# Design review: a helical minibinder against a CHAP domain

The starting design is a 63-residue minibinder that sets two helices against a CHAP domain-containing protein from Paracoccaceae.

Target sequence, possibly one domain of the full protein: MSAPAPSSFNPVLQAKAIAEAKDKQARGIRVWCVPFARTASGIDLRGNAGTWWNAAKGVYYRGKAPEEGAVMVFAPHSSSRLGHVAVVSEVVSERKVLIDHANWQRSKISLKMPVIDVSANNDWSRVQVEGTPGVMGNARPMHGFVYPRKIGAASDAAQS

Starting binder sequence: QSLEEQLEDVEAQMQNAQEQLDELEANPSAANAEQIRRLRRMLKRLDAREEEILRRMEAEARQ

The predicted pose of the binder on its target:
Amino acid sequence: MSAPAPSSFNPVLQAKAIAEAKDKQARGIRVWCVPFARTASGIDLRGNAGTWWNAAKGVYYRGKAPEEGAVMVFAPHSSSRLGHVAVVSEVVSERKVLIDHANWQRSKISLKMPVIDVSANNDWSRVQVEGTPGVMGNARPMHGFVYPRKIGAASDAAQS
Amino acid sequence: QSLEEQLEDVEAQMQNAQEQLDELEANPSAANAEQIRRLRRMLKRLDAREEEILRRMEAEARQ
């Protein structure tokens, strides 16, 4: 067994996000992906999911590799102009993760949903989501991952 | 504008209105009461609009 890898996944934040979403469901209030991802990841971004990639620039570290606790940012496209965001709850392999998110199905919470990287170069630029068990969706464009670490939080922000 | 685009526009407005309402209800004050009522009315109208769009999309899928 290898040594534990560092992980940004926070089960306390995830439990809080689930509780908040379930409270809204019980009250008949719609559940959306952005508030869920914000609470579950601690990444304090707002606005439509499709804007998160650019909004994170210069504020949070971003990258093309999955990490537990990072936010996967789906790119907008012609039939999904708002985009989507989800939290990586497990990195399974070089091309497979599980995500925790909301509103993939209207107003529902989904945990451990599989996502497969189908890009030619393993850069996660195109993915397929297994939204129904055993059924992979169409390939979708993906910007990348926003990590829950602010730029300059350690060395660069020393004297702020 | 396609029904899918109309649906996404309505849902974007619903999400924005709900976030504003959540923030106001978490920090209640008498000064916010009018805006809370306005946001609740807006969300009711948007919900009805969303339902109408969904009905139209279902009807088109059956043809």

The binder's first helix supplies most of the interface. Its Glu5, Glu8 and Asp9 gather around target Arg81, its Glu11, Met14 and Gln15 lie against target Trp32, and its Glu19 and Asp22 pair with target Arg38 and Lys24, respectively. From the second helix, Glu50 reaches target Arg30 and Arg106, and Leu54 rests against that same Arg106.

All structures and outcomes here come from computational prediction and assessment of the modelled interface, not from measurement. Each candidate is built on and compared with the best design so far, called the template, and every replacement is in the binder.

## Ala12 to Leu and Glu19 to Asp

Ala12 touches target Leu82, and Glu19 forms a salt bridge with target Arg38. With both replaced, the candidate ranks worse. Leu12 reaches target Asn48 as well as Leu82, and Asp19 keeps the bridge, but binder Glu11 loses its pairing with target Arg106. The added bulk or the shorter acid may shift the helix, though their effects cannot be separated.

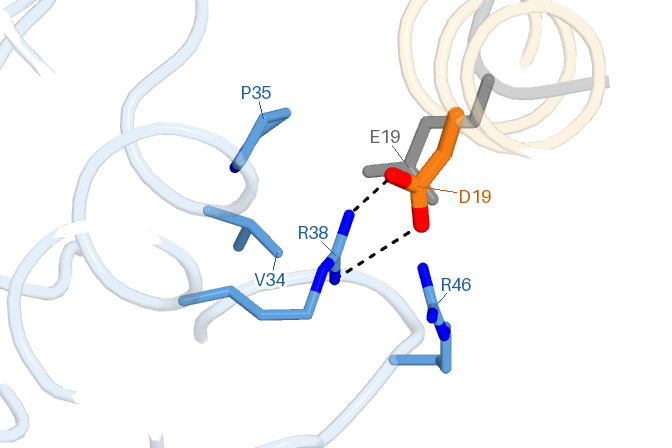
Glu19 to Asp near target Val34, Pro35 and Arg38, with the old side chain in gray, the new one in orange and target residues in blue. Throughout, dashed lines are the polar contacts of just the one model drawn; the text goes by what most predictions agree on, which may be fewer bonds.

## Glu5 to Lys

Glu5, early in the first helix, lies against target Arg81 and hydrogen-bonds to it through the binder backbone. Lysine here ranks worse. The model cannot place this candidate reliably, plausibly because a positive charge now faces the arginine.

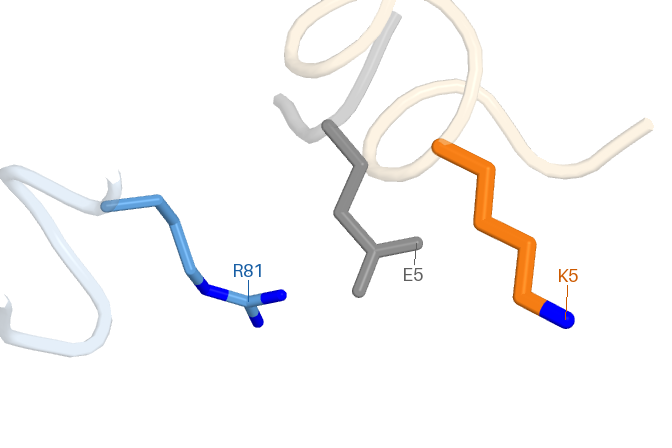
Glu5 to Lys beside target Arg81.

## Glu19 to Leu

Leucine takes the place of the acid that pairs with target Arg38. The result ranks worse, and no dependable binding position emerges. A hydrocarbon side chain cannot form a salt bridge, so the likely cost is leaving the arginine without its partner.

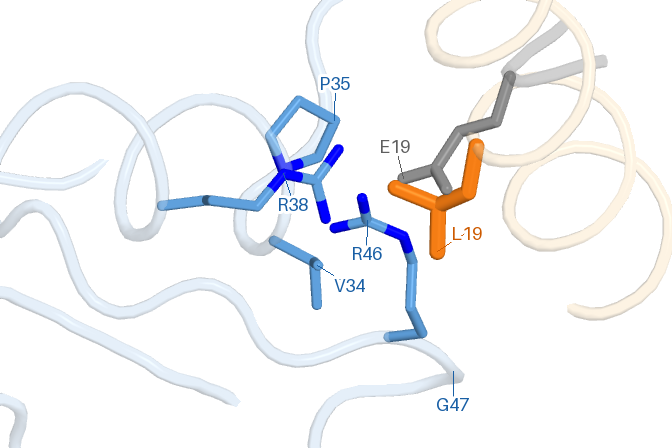
Glu19 to Leu with target Val34, Pro35, Arg38 and Arg46.

## Leu54 to Asp

Leu54, on the second helix, makes a nonpolar contact with target Arg106. The aspartate candidate ranks better and becomes the template. Asp54 forms a salt bridge with that arginine, and binder Glu50 now packs against it too. The acids sit about one helical turn apart, and their combined charge probably suits the arginine better than leucine's surface does.

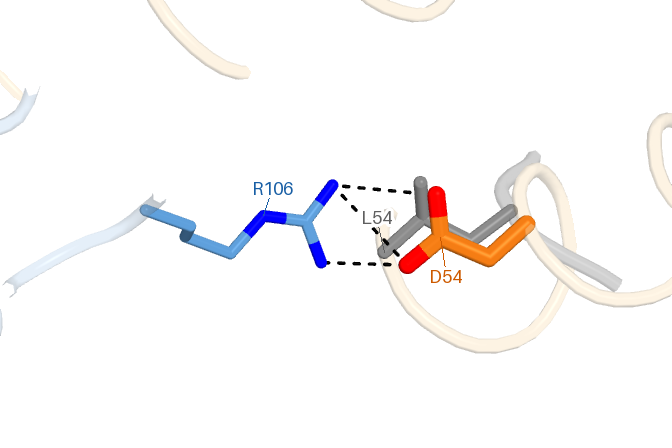
Leu54 to Asp beside target Arg106.

## Asp54 to Tyr

Asp54, newly paired with target Arg106, gives way to an aromatic residue. This candidate ranks far worse, and its placement on the target is uncertain. Tyrosine can stack against arginine in other settings, but here it seems a poor substitute for a compact negative charge.

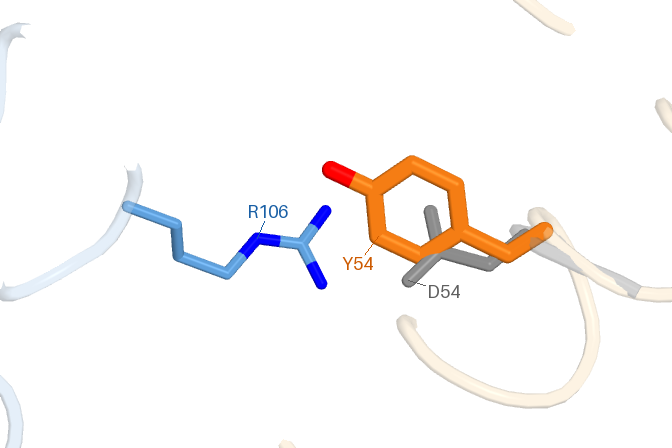
Asp54 to Tyr near target Arg106, with the variant laid onto the template's pose.

## Asn16 to Asp and Asp54 to Leu

Asn16, on the first helix, has no consistent target contact, while Asp54 bridges to target Arg106. Together the replacements rank worse. Asp16 finds no steady partner, Leu54 only grazes the arginine, and binder Ala12 and Glu50 lose their packing on target Leu82 and Arg106, respectively. The earlier direct comparison of leucine and aspartate points to position 54 as the likely cause, although Asp16 may contribute.

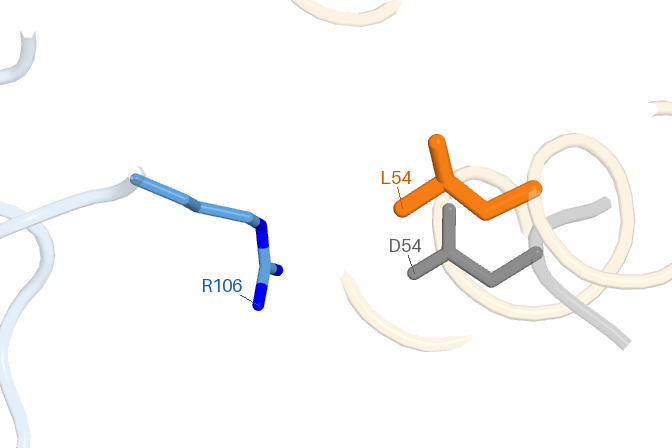
Asp54 to Leu beside target Arg106.

## Glu19 to Ile and Glu50 to Lys

Glu19 pairs with target Arg38, and Glu50 with target Arg30 and Arg106. Replacing both gives a candidate that ranks far worse, with no trustworthy model of the complex. Removing one negative charge and reversing another probably undermines the pairing along both helices, but the share due to each is unknown.

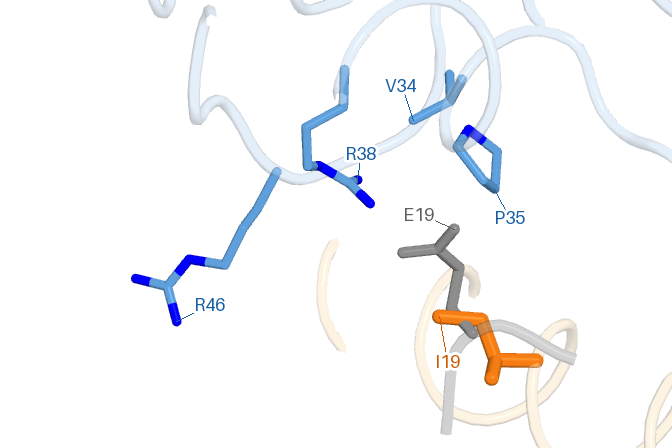
Glu19 to Ile with target Val34, Pro35, Arg38 and Arg46.

## Asp54 to Lys

This replacement reverses the charge of Asp54, the partner of target Arg106. It ranks far worse, and the binder has no well-defined predicted position. Repulsion between lysine and arginine is a natural explanation, consistent with aspartate also outranking leucine and tyrosine here.

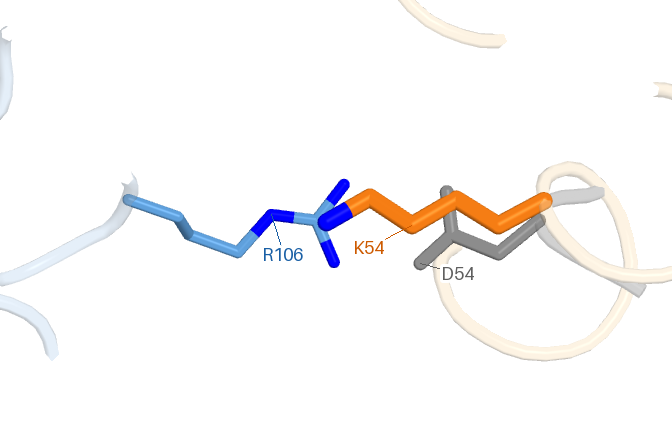
Asp54 to Lys near target Arg106, with the variant overlaid on the template's pose.

## Gln15 to Arg

In the template, Gln15 lies against target Trp32 and hydrogen-bonds to target Asn48. With arginine at this central position, the design ranks far worse. The prediction is too uncertain to assign new contacts. A long, positive side chain may be hard to bury here, especially on a target face already rich in arginine.

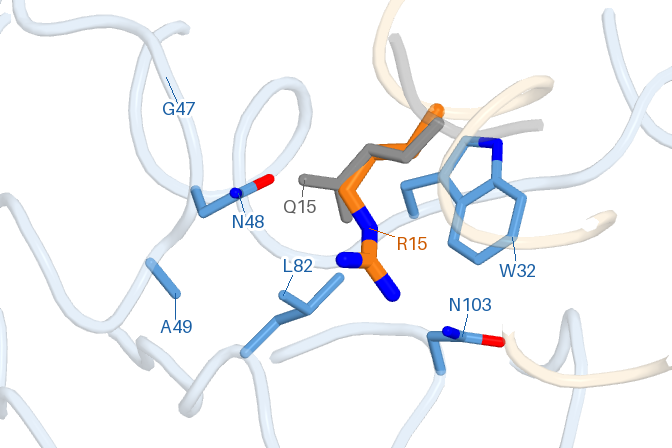
Gln15 to Arg among target Trp32, Gly47, Asn48 and Leu82.

## Glu5 to Asp and Asp54 to Glu

Glu5 bonds through its backbone to target Arg81, and Asp54 pairs with target Arg106. Shortening the first acid and lengthening the second leaves the candidate ranking worse. Asp5 hardly meets its arginine, and although Glu54 keeps its salt bridge, binder Glu11 loses its own to target Arg106. Charge is unchanged, so side-chain geometry presumably matters at one or both positions.

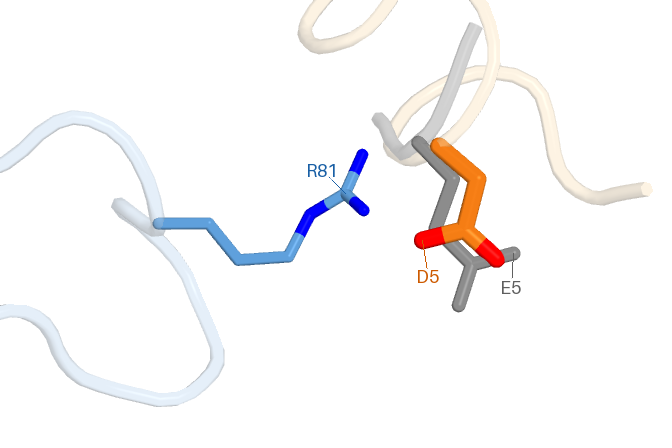
Glu5 to Asp beside target Arg81.

## Glu11 to Trp

Glu11 rests on target Trp32 and forms a salt bridge with target Arg106. Tryptophan ranks better and is carried forward alongside Asp54. Trp11 gives up the bridge but stays against the target tryptophan. Its broad ring likely makes a better packing partner, while binder Glu50 and Asp54 still answer the arginine's charge.

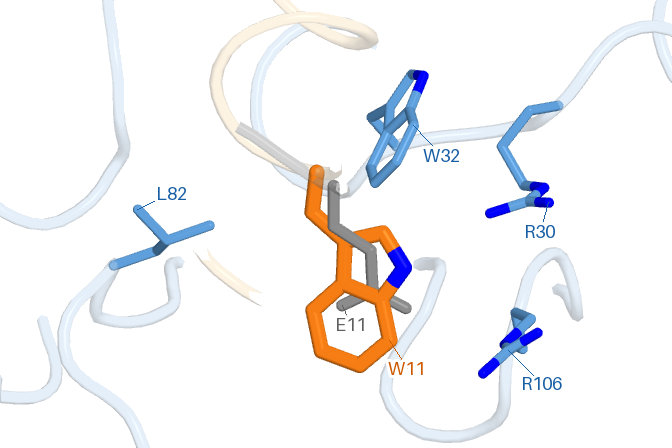
Glu11 to Trp with target Arg30, Trp32, Leu82 and Arg106.

## Glu8 to Ala

Glu8 engages target Arg81 through packing, a salt bridge and a hydrogen bond to the arginine's backbone. Trimmed to alanine, the candidate ranks about the same, and the template keeps Glu8. Ala8 retains only the packing, while binder Glu5 and Asp9 also lose their polar links to that arginine. The contacts do not explain why these losses cost so little.

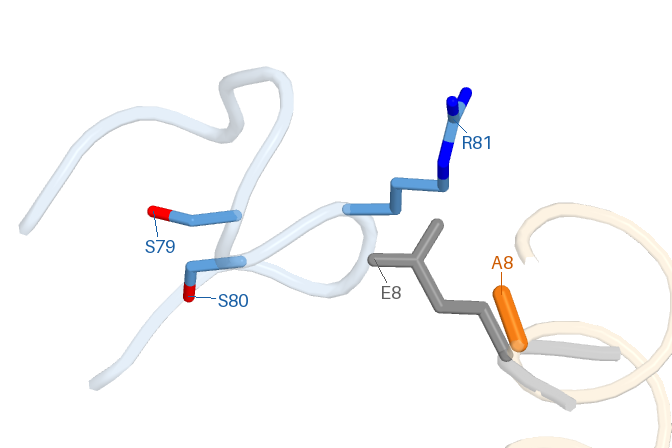
Glu8 to Ala beside target Ser79, Ser80 and Arg81.

## Ala12 to Ser and Gln15 to Phe

Ala12 sits against target Leu82 and, a turn along the helix, Gln15 sits against target Trp32. This pair of replacements ranks better, and both enter the template. Ser12 only brushes target Asn48 and Leu82, whereas Phe15 spreads across target Trp32, Val34, Gly47 and Asn48. Wider packing by an uncharged ring is a plausible source of the gain, but neither replacement is tested alone.

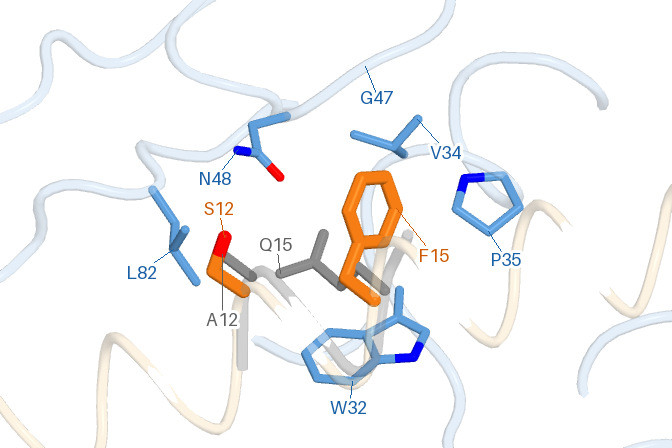
Gln15 to Phe and Ala12 to Ser among target Trp32, Val34, Gly47, Asn48 and Leu82.

## Glu8 to Ala and Met42 to Arg

Glu8 now hydrogen-bonds to the backbone of target Ser80 while packing and pairing with target Arg81. Met42, on the second helix, makes no lasting target contact. The ranking is essentially unchanged with both replaced, and neither replacement is kept. Ala8 still touches the arginine, and Arg42 gains no steady partner, again suggesting that the polar contacts of Glu8 are dispensable.

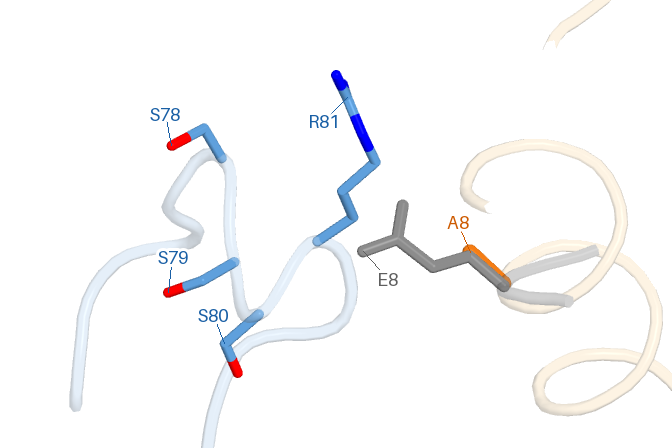
Glu8 to Ala with target Ser78, Ser79, Ser80 and Arg81.

## Glu50 to Trp

Glu50 bridges to target Arg30 and Arg106 and also packs against the latter. The tryptophan candidate ranks far worse. Trp50 preserves only the packing. New contacts appear elsewhere, joining binder Met14 to target Arg30, binder Gln18 to target Trp32 and binder Glu25 to target Arg27. They apparently cannot make up for removing the acid between the arginines.

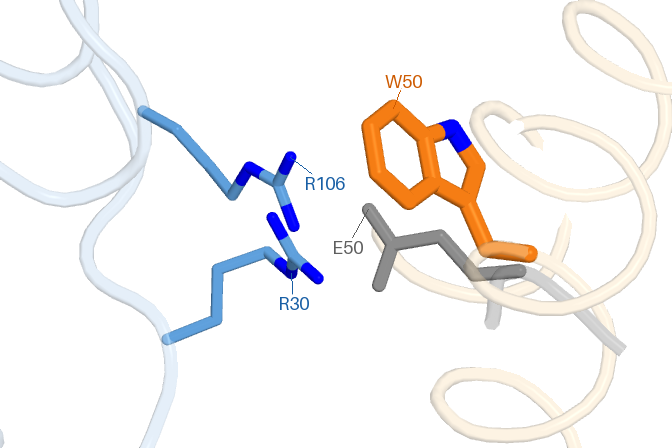
Glu50 to Trp beside target Arg30 and Arg106.

## Glu5 to Ile and Glu19 to Gln

Glu5 has its backbone hydrogen bond to target Arg81, and Glu19 its salt bridge to target Arg38. With both positions neutral, the design ranks worse. Ile5 makes only glancing contact with its arginine, and Gln19 trades the bridge for a hydrogen bond. Reduced charge attraction is a reasonable explanation, though either replacement could be responsible.

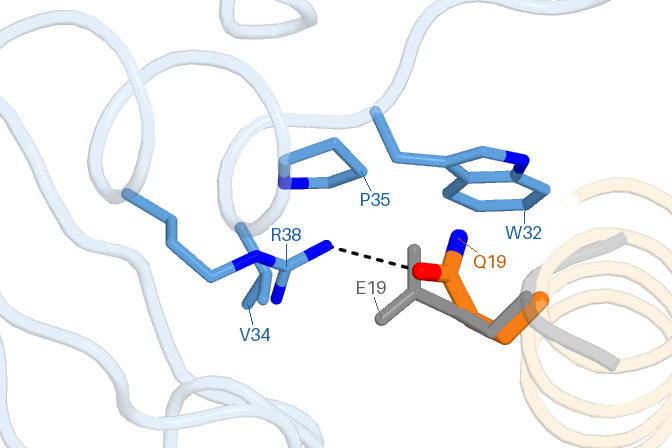
Glu19 to Gln with target Trp32, Val34, Pro35 and Arg38.

## Asp22 to Tyr

Asp22, late in the first helix, pairs with Lys24 on a target helix. Tyrosine in its place ranks worse. The ring finds no stable target contact, although binder Gln18 gains a hydrogen bond to the backbone of target Arg30. The lost salt bridge probably outweighs that addition.

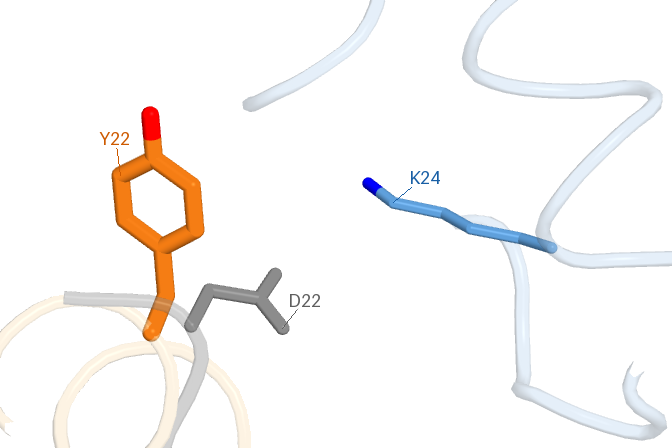
Asp22 to Tyr beside target Lys24.

## Glu5 to Asp

Glu5, whose backbone bonds to target Arg81, is shortened with no accompanying replacement. The candidate ranks roughly level with the template, which stays as it is. Asp5 keeps the hydrogen bond, so either acid seems acceptable. This hints that Glu54 is the liability in the earlier candidate combining it with Asp5, although the templates differ.

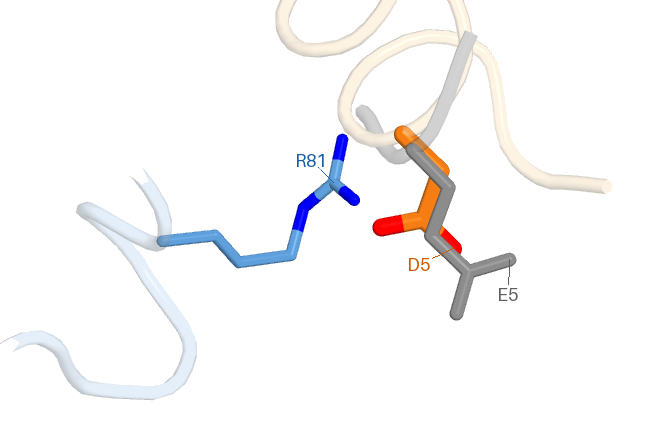
Glu5 to Asp next to target Arg81.

## The resulting design

The best design overall carries Glu11 to Trp, Ala12 to Ser, Gln15 to Phe and Leu54 to Asp. It ranks far better than the starting design, and its interface is predicted with confidence.

Final binder sequence: QSLEEQLEDVWSQMFNAQEQLDELEANPSAANAEQIRRLRRMLKRLDAREEEIDRRMEAEARQ

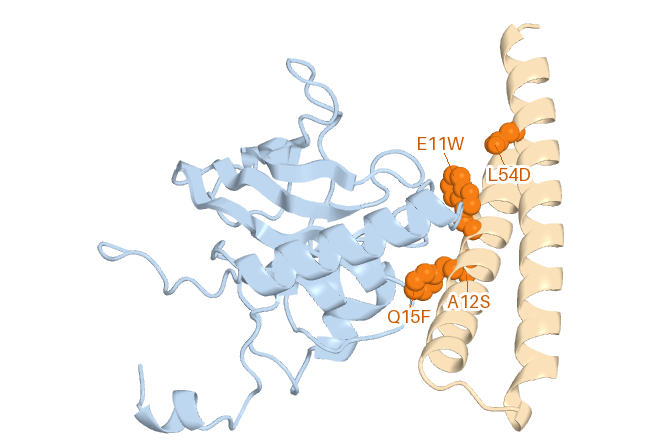
The whole final complex, with the target in pale blue, the binder in pale orange and side chains that differ from the start as orange spheres.

## What this target wants from a binder

The predictions favor an aromatic center flanked by acids. At the center, binder Trp11, Met14 and Phe15 cover target Trp32, with Phe15 extending to target Val34, Gly47 and Asn48 and binder Gln18 resting on nearby target Ile29. Trp11 is supported on its own, and Phe15 only together with Ser12.

Around that center, predicted binding benefits from binder Glu50 facing target Arg30 and Arg106, with a short acid at binder position 54 sharing the latter. On the first helix, the favored residues are glutamate at 19 for target Arg38 and aspartate at 22 for target Lys24. The end near target Arg81 looks more forgiving, accepting aspartate at binder position 5 or alanine at 8.

The predictions argue against positive side chains on the binding face, as seen directly at binder positions 5, 15 and 54 and in a combined replacement at 50. They also disfavor exchanging the acids at 19, 22, 50 or 54 for nonpolar or aromatic residues. Large rings are favored where they can lie against target Trp32, provided the surrounding positive charges keep their acidic partners.